# Fitting a nanobody to a helical face of a HEAT repeat protein

The surface this nanobody covers is mostly helical, with greasy side chains lying among asparagines and charged residues. It belongs to a HEAT repeat domain-containing protein from Flavobacterium, and the sequence used here may be just one domain of it.

Target: MIYDNYLFKSKEEVIGLLNTGSSENIITALIGAVNGIDDWFWLEGLCLNYLHHTDFWVSKTAINSLGDIARIHKVLNVEKVLSELKLIKENKLSGLIRETVLDIELFVK

Starting nanobody: EVQLVESGGGLVQAGGSLRLSCVASGITLSEYLMAWYRQPPGNERDWVATIINGNTTYADSVKGRFTVSRDNAKNTLYLQMNSLEPEDTATYYCWDSTREIWGQGTLVTVSS

Computed backbone of the complex, before any changes:
């Protein structure tokens, strides 16, 4: 789902929101960045940064965003991303992780 | 374990330069958001700069005087501080935004 208020055109906008520090703002920043920023390498780094976050919804968003990068940009550092996803042991995320891994394998050349 | 250790602070005269180092272990700097903050004596911690995979952004107060750089071989983040002013006096910290991990800080004192 794309939010009109959450499509960021610049990395500076994303960083500004991240600097506020709240989980809600981090989630918004992740969604808006993936929707608006055309730099897959930067986006991957951003998602991996939040992948193991203590807030469940932040981590969930980071996982889903990696899948979005795969679907949109068709490029990720697959070995790195898969190894990081494998480290997540939260049972509530297992379905999303499985779907995300499948998306990466399907869409990344 | 993720660990951040800052170094390179000290006493310097106004107009001088220092280079701070932040050594990270347990993470690879190229994949993570890193930031520099500073805490002037008796004040709140202020944002200085952010780097994500090589892309840097600076607070207005330091723009043009401070530069963040990275040496991936040493897993080290640098803050080059030029044209230092007494208002730059602060303890400088590395920060990992996701894990909310701060280093112990390194003190920079700029004398007039």
């Amino acid at each position: 789902m794309i939010y009109d208020n959450y499509l960021f055109k610049s990395k500076e906008e994303v960083i500004g929101l991240l600097n506020t520090g709240s989980s809600e703002n981090i989630i918004t920043a992740l969604i808006g960045a993936v929707n608006g920023i055309d730099d897959w390498f930067w986006l991957e780094g951003l998602c991996l940064n939040y992948l193991h976050h203590t807030d469940f919804w932040v981590s969930k968003t980071a996982i889903n965003s990696l899948g979005d990068i795969a679907r949109i940009h068709k490029v990720l550092n697959v070995e790195k991303v898969l190894s990081e996803l494998k480290l997540i042991k939260e049972n509530k995320l297992s379905g999303l992780i499985r779907e995300t891994v499948l998306d990466i394998e399907l869409f990344v050349k | 374990e993720v660990q951040l250790v800052e170094s390179g602070g000290g006493l310097v005269q106004a107009g001088g330069s220092l280079r701070l180092s932040c050594v990270a272990s347990g993470i690879t700097l190229s994949e993570y958001l890193m930031a520099w903050y500073r805490q002037p004596p008796g004040n709140e911690r202020d944002w200085v700069a952010t780097i994500i995979n090589g892309n840097t952004t600076y607070a207005d107060s330091v723009k043009g005087r401070f530069t963040v750089s990275r040496d991936n071989a040493k897993n080290t983040l640098y803050l080059q501080m030029n044209s230092l002013e007494p208002e730059d006096t602060a303890t400088y910290y590395c920060w990992d935004s996701t894990r909310e991990i701060w280093g112990q800080g390194t003190l920079v004192t700029v004398s007039s």

Numbering runs sequentially along each chain, without any antibody numbering scheme. At the start, the nanobody's CDR2 loop covers target Lys11, Glu12, Ile15, Phe41, Trp42, Gly45 and Leu46, while CDR1 and CDR3 meet at target Asn49.

Every structure and binding outcome here is a computed prediction, with no affinity measurement behind it. Mutations are always in the nanobody. Each mutant is built on and compared with the best design so far, called the reference, and its mutations are kept only if it becomes the new reference.

## 1. Thr57→Ile and Thr98→Ser

This mutant is predicted to bind much more tightly than the start and becomes the reference. In CDR2, Ile57 keeps threonine's contacts with target Glu12 and Ile15 and adds Lys11, plausibly because a larger nonpolar group suits the carbon-rich parts of those side chains. In CDR3, Ser98 touches target Asn49 but gives up threonine's hydrogen bond to it, and the binder's Leu33 backbone loses its bond there too. Neither mutation can be credited alone.

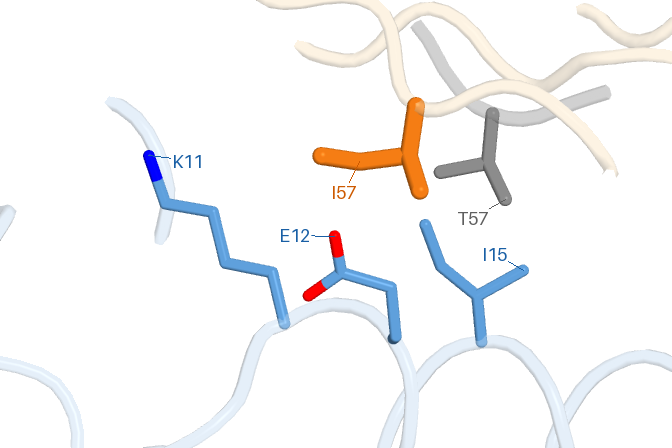
Thr57→Ile beside target Lys11, Glu12 and Ile15, with the old side chain gray, the new one orange and target residues blue. These views use one predicted model apiece and draw its polar contacts as dashes; the description keeps to bonds found in a majority of the models.

## 2. Ile57→Ser and Ser98→His

Predicted binding is far weaker, and the nanobody has no reliable placement on the target. Serine removes the nonpolar bulk that lay against target Lys11, Glu12 and Ile15, while histidine brings a ring to the spot beside target Asn49. Either could be responsible.

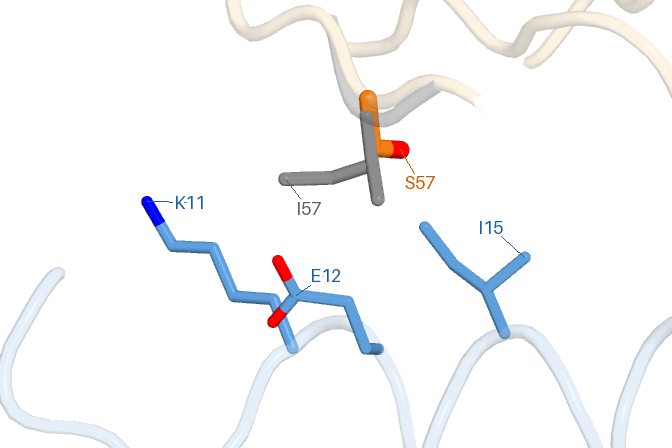
Ile57→Ser, overlaid on the earlier design's pose, with target Lys11, Glu12 and Ile15.

## 3. Tyr32→Arg and Ser97→Asn

The pair is expected to bind much more weakly, with its position on the target uncertain. In the reference, Tyr32 of CDR1 rests against target Gly45, Leu48 and Asn49 and hydrogen-bonds to Glu84, while Ser97 bonds to target Asn49. Both replacements can form hydrogen bonds, but their different shapes may not fit these sites.

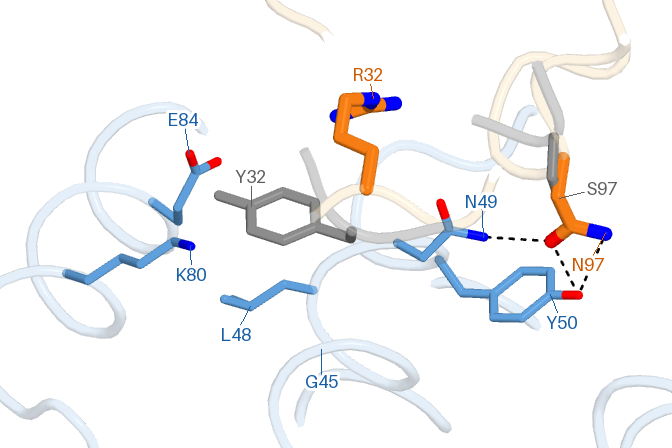
Tyr32→Arg and Ser97→Asn with target Gly45, Leu48, Asn49, Tyr50, Lys80 and Glu84.

## 4. Ile52→Leu

Leucine is predicted to bind more tightly, giving a new reference. It touches the same target residues as isoleucine: Trp42, Gly45 and Leu46. Branching one carbon farther from the backbone may seat it better in this hydrophobic patch.

Contacts shift elsewhere too. The backbones of binder Leu33 and Ser98 gain hydrogen bonds to target Asn49, while binder Ser30 loses one. The binder's Tyr32 leaves target Gly45, and its Ile57 leaves target Ile15.

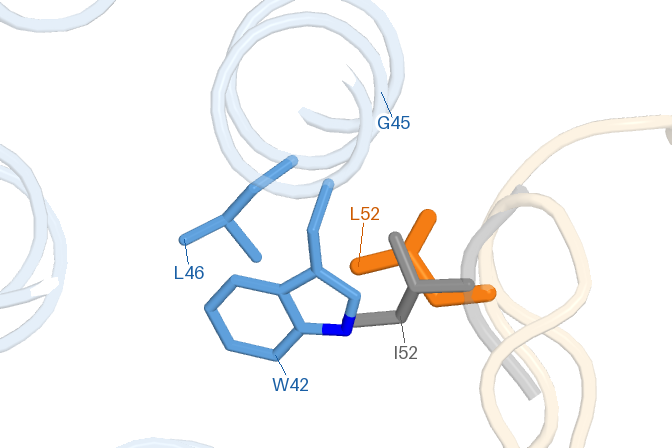
Ile52→Leu against target Trp42, Gly45 and Leu46.

## 5. Thr50→Val and Leu52→Tyr

Modelled binding becomes much weaker, and no dependable arrangement of the complex emerges. Valine is close in size to Thr50, which touches target Ile15. Tyrosine is considerably larger than Leu52 and may not fit against target Trp42, Gly45 and Leu46, though the pairing leaves the cause open.

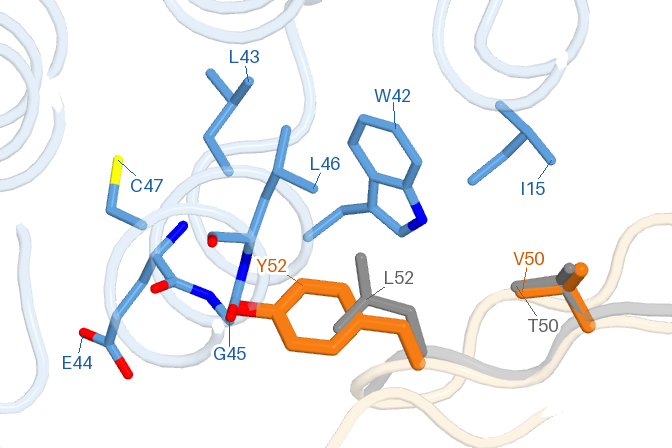
Leu52→Tyr and Thr50→Val, overlaid on the earlier design's pose, with target Ile15 and the stretch from Trp42 to Cys47.

## 6. Glu31→Phe and Ser98→Trp

These two aromatics are predicted to bind far more weakly. Phe31 still touches target Lys80 but cannot form glutamate's salt bridge. Trp98 lies against target His52, abandoning serine's contact and backbone hydrogen bond with Asn49, and binder Tyr32 slips off target Leu48. The added bulk apparently fails to replace the polar pairings.

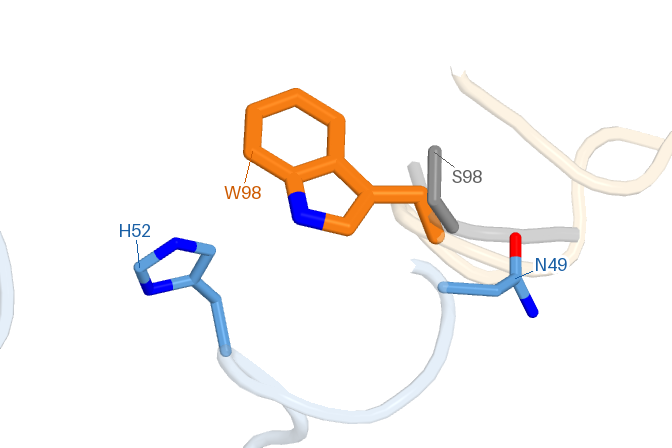
Ser98→Trp with target Asn49 and His52.

## 7. Gly54→Asn

The prediction here is weaker binding. Neither residue makes a lasting contact with the target, so the contacts offer no explanation. Glycine may allow a backbone shape that helps CDR2 position its neighbors.

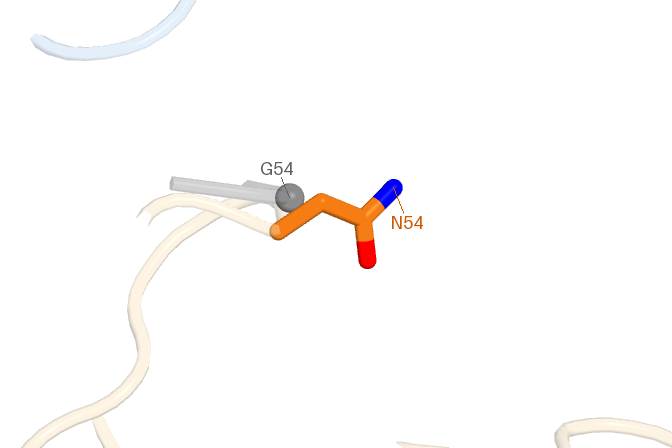
Gly54→Asn, with no target residue near enough to be drawn.

## 8. Glu31→Gln and Ser97→His

This combination is computed to bind much more weakly. Neutral Gln31 loses the salt bridge to target Lys80 and finds no stable partner. His97 touches target Leu18 in place of serine's hydrogen bond to Asn49. The binder also loses Asn55's contact with target Lys11 and Ser98's backbone bond to target Asn49, so the cost may be spread widely.

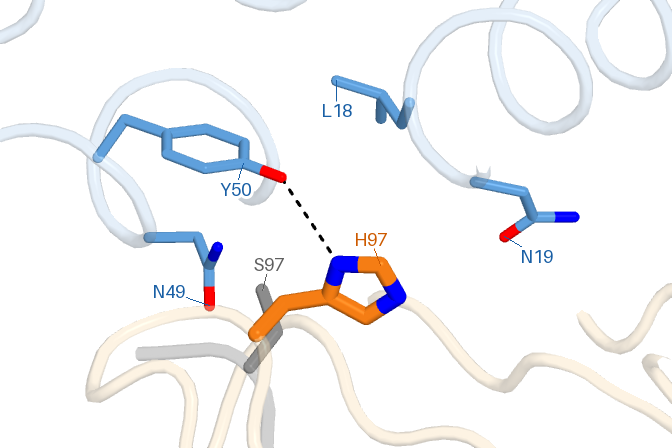
Ser97→His among target Leu18, Asn19, Asn49 and Tyr50.

## 9. Tyr32→Lys and Asn55→Asp

The mutant is predicted to bind more weakly. Lys32 only grazes target Asn49, where tyrosine lay against both Leu48 and Asn49, and binder Ser98 loses its backbone bond. Asp55 keeps asparagine's contacts with target Lys11 and Trp42 and adds a salt bridge to Lys11. It also sits near the target's negative Asp39, which could offset that attraction.

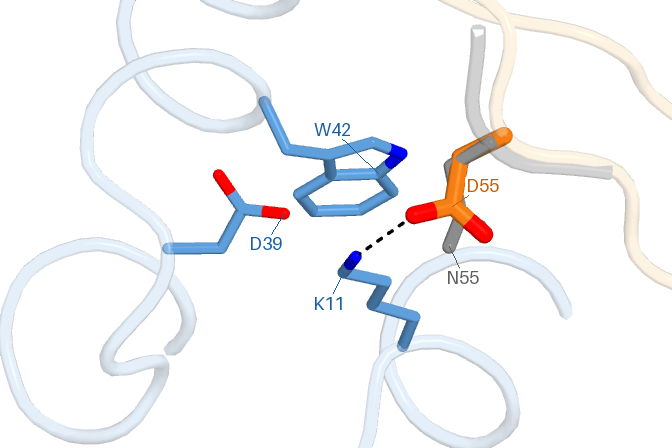
Asn55→Asp with target Lys11, Asp39 and Trp42.

## 10. Leu33→Ile and Ser98→Asp

Much weaker binding is predicted, without a trustworthy docked structure. Both original residues touch target Asn49 and hydrogen-bond to it through their backbones. Branching next to the backbone at 33, or a negative charge at 98, could disturb that close approach.

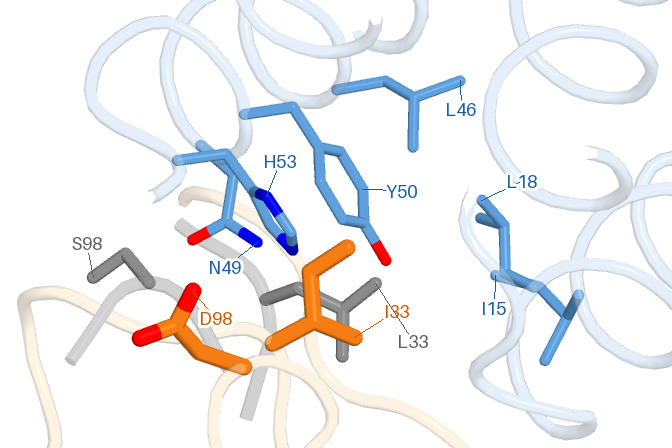
Leu33→Ile and Ser98→Asp with target Ile15, Leu18, Leu46, Asn49, Tyr50 and His53.

## 11. Asn53→Arg and Asn55→Asp

This pair is predicted to bind more tightly and takes over as the reference. Arg53 keeps asparagine's contact and hydrogen bond with target Phe41, whose backbone accepts the bond. The longer side chain also lies along target Trp42 and Gly45 and forms a salt bridge with Glu44. Asp55 again pairs with target Lys11, touching Trp42 and close to Asp39.

Matching charges on both sides of Trp42 plausibly outweigh the losses: binder Tyr32 leaves target Leu48, Leu33 loses its packing against target Asn49, and Ser98 loses its backbone bond.

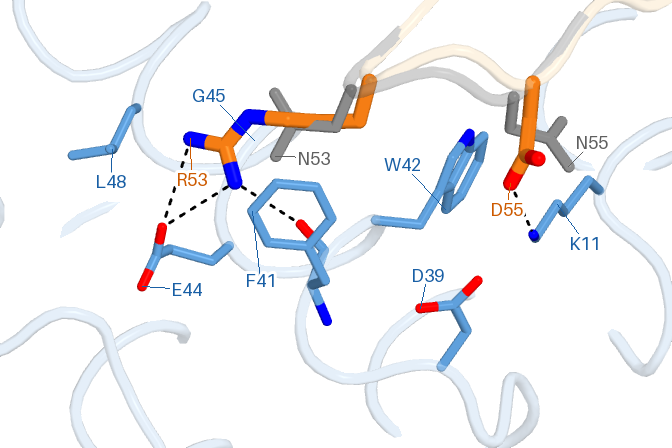
Asn53→Arg and Asn55→Asp with target Lys11, Asp39, Phe41, Trp42, Glu44, Gly45 and Leu48.

## 12. Ser98→Thr and Glu100→Gln

Together, these CDR3 mutations weaken predicted binding. Threonine regains its hydrogen bond to target Asn49, but Gln100 merely brushes target His53, to which glutamate was hydrogen-bonded. A charged carboxylate is the stronger acceptor, and losing it may cost more than threonine returns.

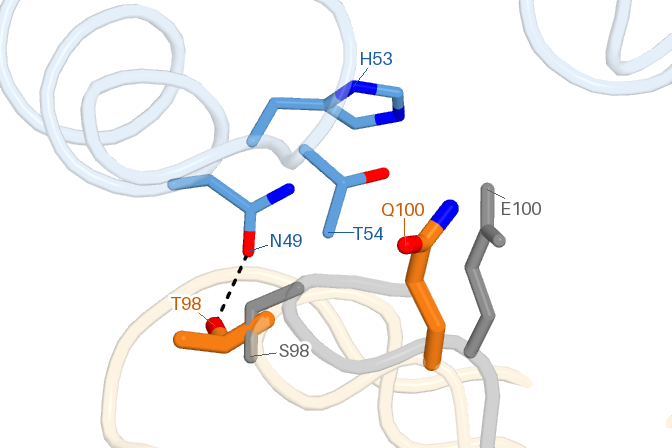
Ser98→Thr and Glu100→Gln with target Asn49, His53 and Thr54.

## 13. Tyr32→Phe

Predicted binding stays about the same, so the reference keeps tyrosine. Phenylalanine rests against target Asn49, which tyrosine now only skims. The hydroxyl seems to contribute little in this design.

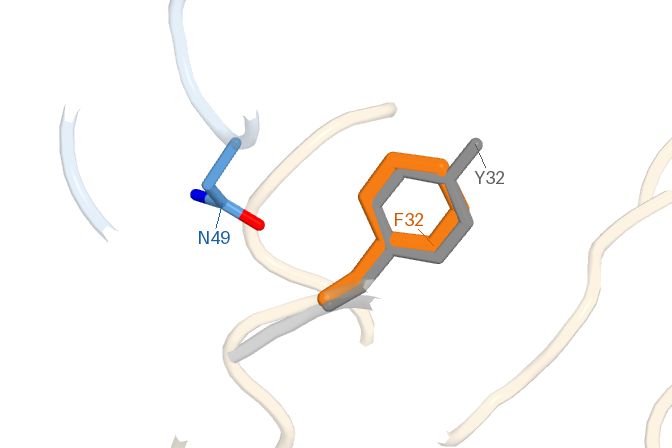
Tyr32→Phe next to target Asn49.

## 14. Glu31→Gln and Ser98→Asn

The two amides are expected to bind more weakly. Asn98 keeps serine's contact with target Asn49 and adds a hydrogen bond to its backbone. However, Gln31 trades the salt bridge for glancing contacts with target Gly45, Lys80 and Glu84, and binder Glu100 loses its bond to target His53. One new hydrogen bond apparently cannot cover both losses.

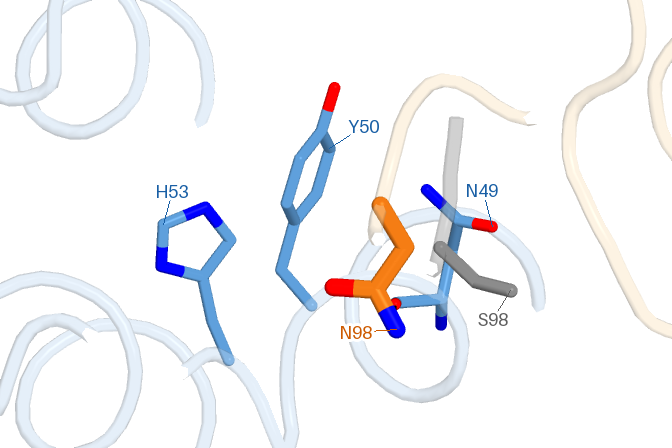
Ser98→Asn with target Asn49, Tyr50 and His53.

## 15. Thr50→Glu and Glu100→Ser

This mutant is predicted to bind far more weakly, and where it sits is unclear. Glu50 would put a charge against the target's nonpolar Ile15, where threonine rested. Serine may be too short to keep Glu100's hydrogen bond to target His53.

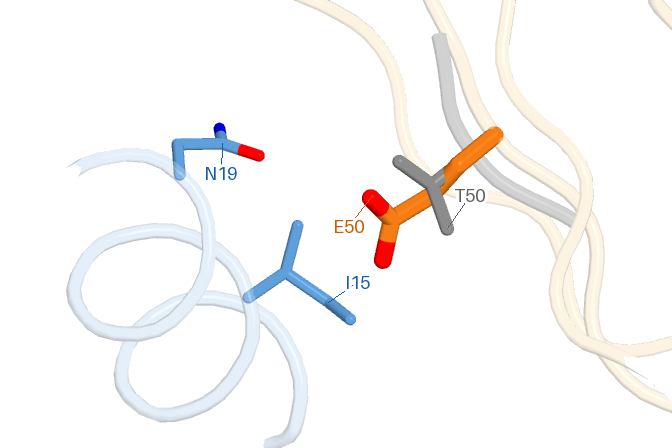
Thr50→Glu, overlaid on the earlier design's pose, with target Ile15 and Asn19.

## 16. Ser97→Leu

With leucine here, the nanobody is predicted to bind more weakly. Serine's hydrogen bond to target Asn49 gives way to faint contacts with Leu18, Asn19 and Tyr50, and binder Glu100 loses target His53. CDR1 gains a backbone bond from Glu31 to target Asn49, and its Leu33 now touches target Asn49 and Tyr50, but that is not enough. This single mutation suggests that position 97 prefers a small polar side chain.

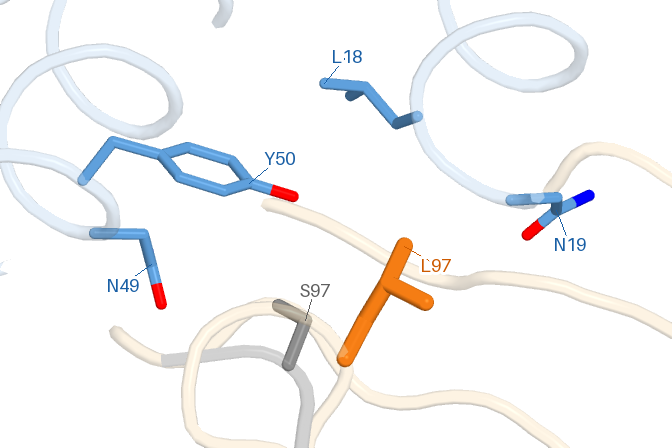
Ser97→Leu among target Leu18, Asn19, Asn49 and Tyr50.

## 17. Asp55→Ser

Computed binding is essentially unchanged, and aspartate stays. Serine hydrogen-bonds to target Lys11, giving up the salt bridge and the Trp42 contact but avoiding like charges near Asp39. Binder Ser97 also gains a bond to target Tyr50. The negative charge appears dispensable, which points toward Arg53 as the main contributor in mutant 11.

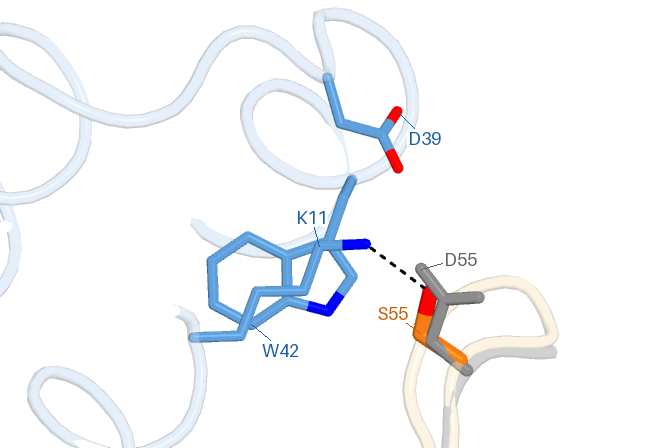
Asp55→Ser with target Lys11, Asp39 and Trp42.

## 18. Leu52→Val and Ser97→Gln

Binding is modelled as much weaker. The shorter valine touches target Trp42 and Leu46 but no longer Gly45. Gln97 hydrogen-bonds to target Asn49 and Tyr50, and binder Leu33 regains packing against Asn49. Yet binder Tyr37 and Glu100 lose their bonds to target Asn19 and His53, respectively. An underfilled patch, crowding at 97, or both could explain the result.

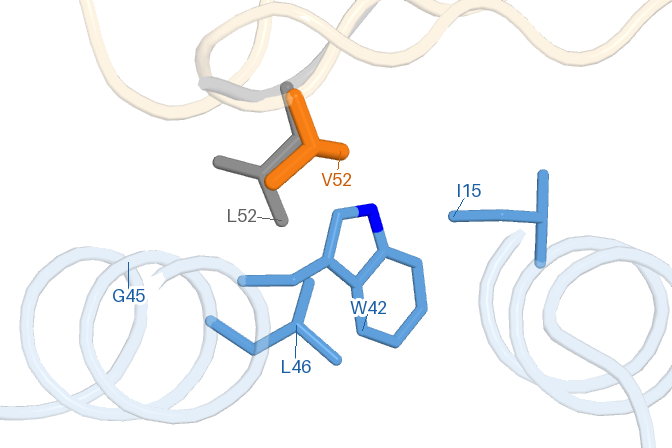
Leu52→Val with target Ile15, Trp42, Gly45 and Leu46.

## 19. Leu52→Asp

Aspartate is predicted to bind far more weakly, leaving no credible binding position. Leucine was nestled against target Trp42, Gly45 and Leu46. A carboxylate there would probably have to shed water with no positive partner to compensate.

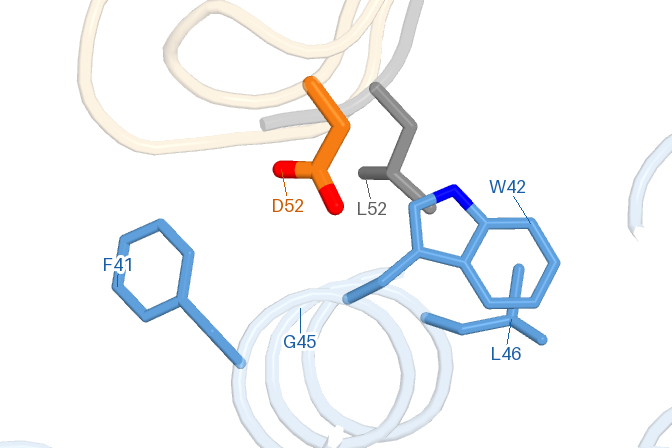
Leu52→Asp with target Phe41, Trp42, Gly45 and Leu46.

## What this target wants from a binder

The best design is mutant 11, carrying Ile52→Leu, Asn53→Arg, Asn55→Asp, Thr57→Ile and Thr98→Ser. It is predicted to bind much more tightly than the start, with a confidently modelled interface.

Final nanobody: EVQLVESGGGLVQAGGSLRLSCVASGITLSEYLMAWYRQPPGNERDWVATILRGDTIYADSVKGRFTVSRDNAKNTLYLQMNSLEPEDTATYYCWDSSREIWGQGTLVTVSS

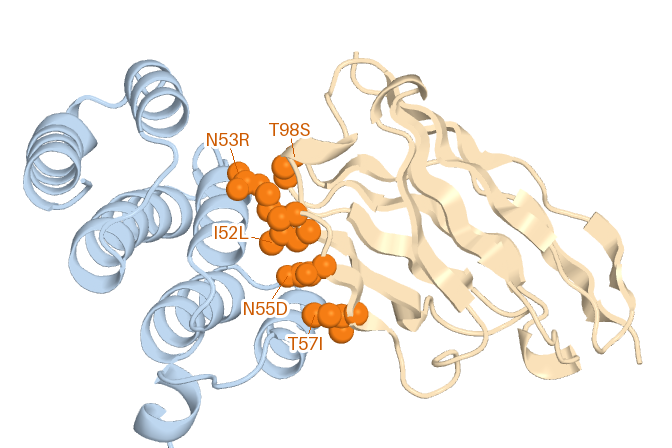
The final complex, with the target pale blue, the binder pale orange and side chains that differ from the start as orange spheres.

In CDR2, the predictions favor a medium-sized hydrophobic side chain at 52, ideally leucine, against target Trp42, Gly45 and Leu46. They favor arginine at 53 to reach target Glu44, glycine at 54, and aspartate or serine at 55 for target Lys11. Isoleucine at 57 also appears helpful, although it is never tested alone.

Around target Asn49, small polar residues fare best at binder positions 97 and 98, while position 32 accepts tyrosine or phenylalanine. Binder Glu31 and Glu100 pair with target Lys80 and His53, and binder Thr50 covers target Ile15. All three look worth keeping, though the evidence comes only from double mutants.

The predictions argue against charge on the hydrophobic patch, bulky side chains at 97 or 98, and trading established polar pairings for loose nonpolar contacts.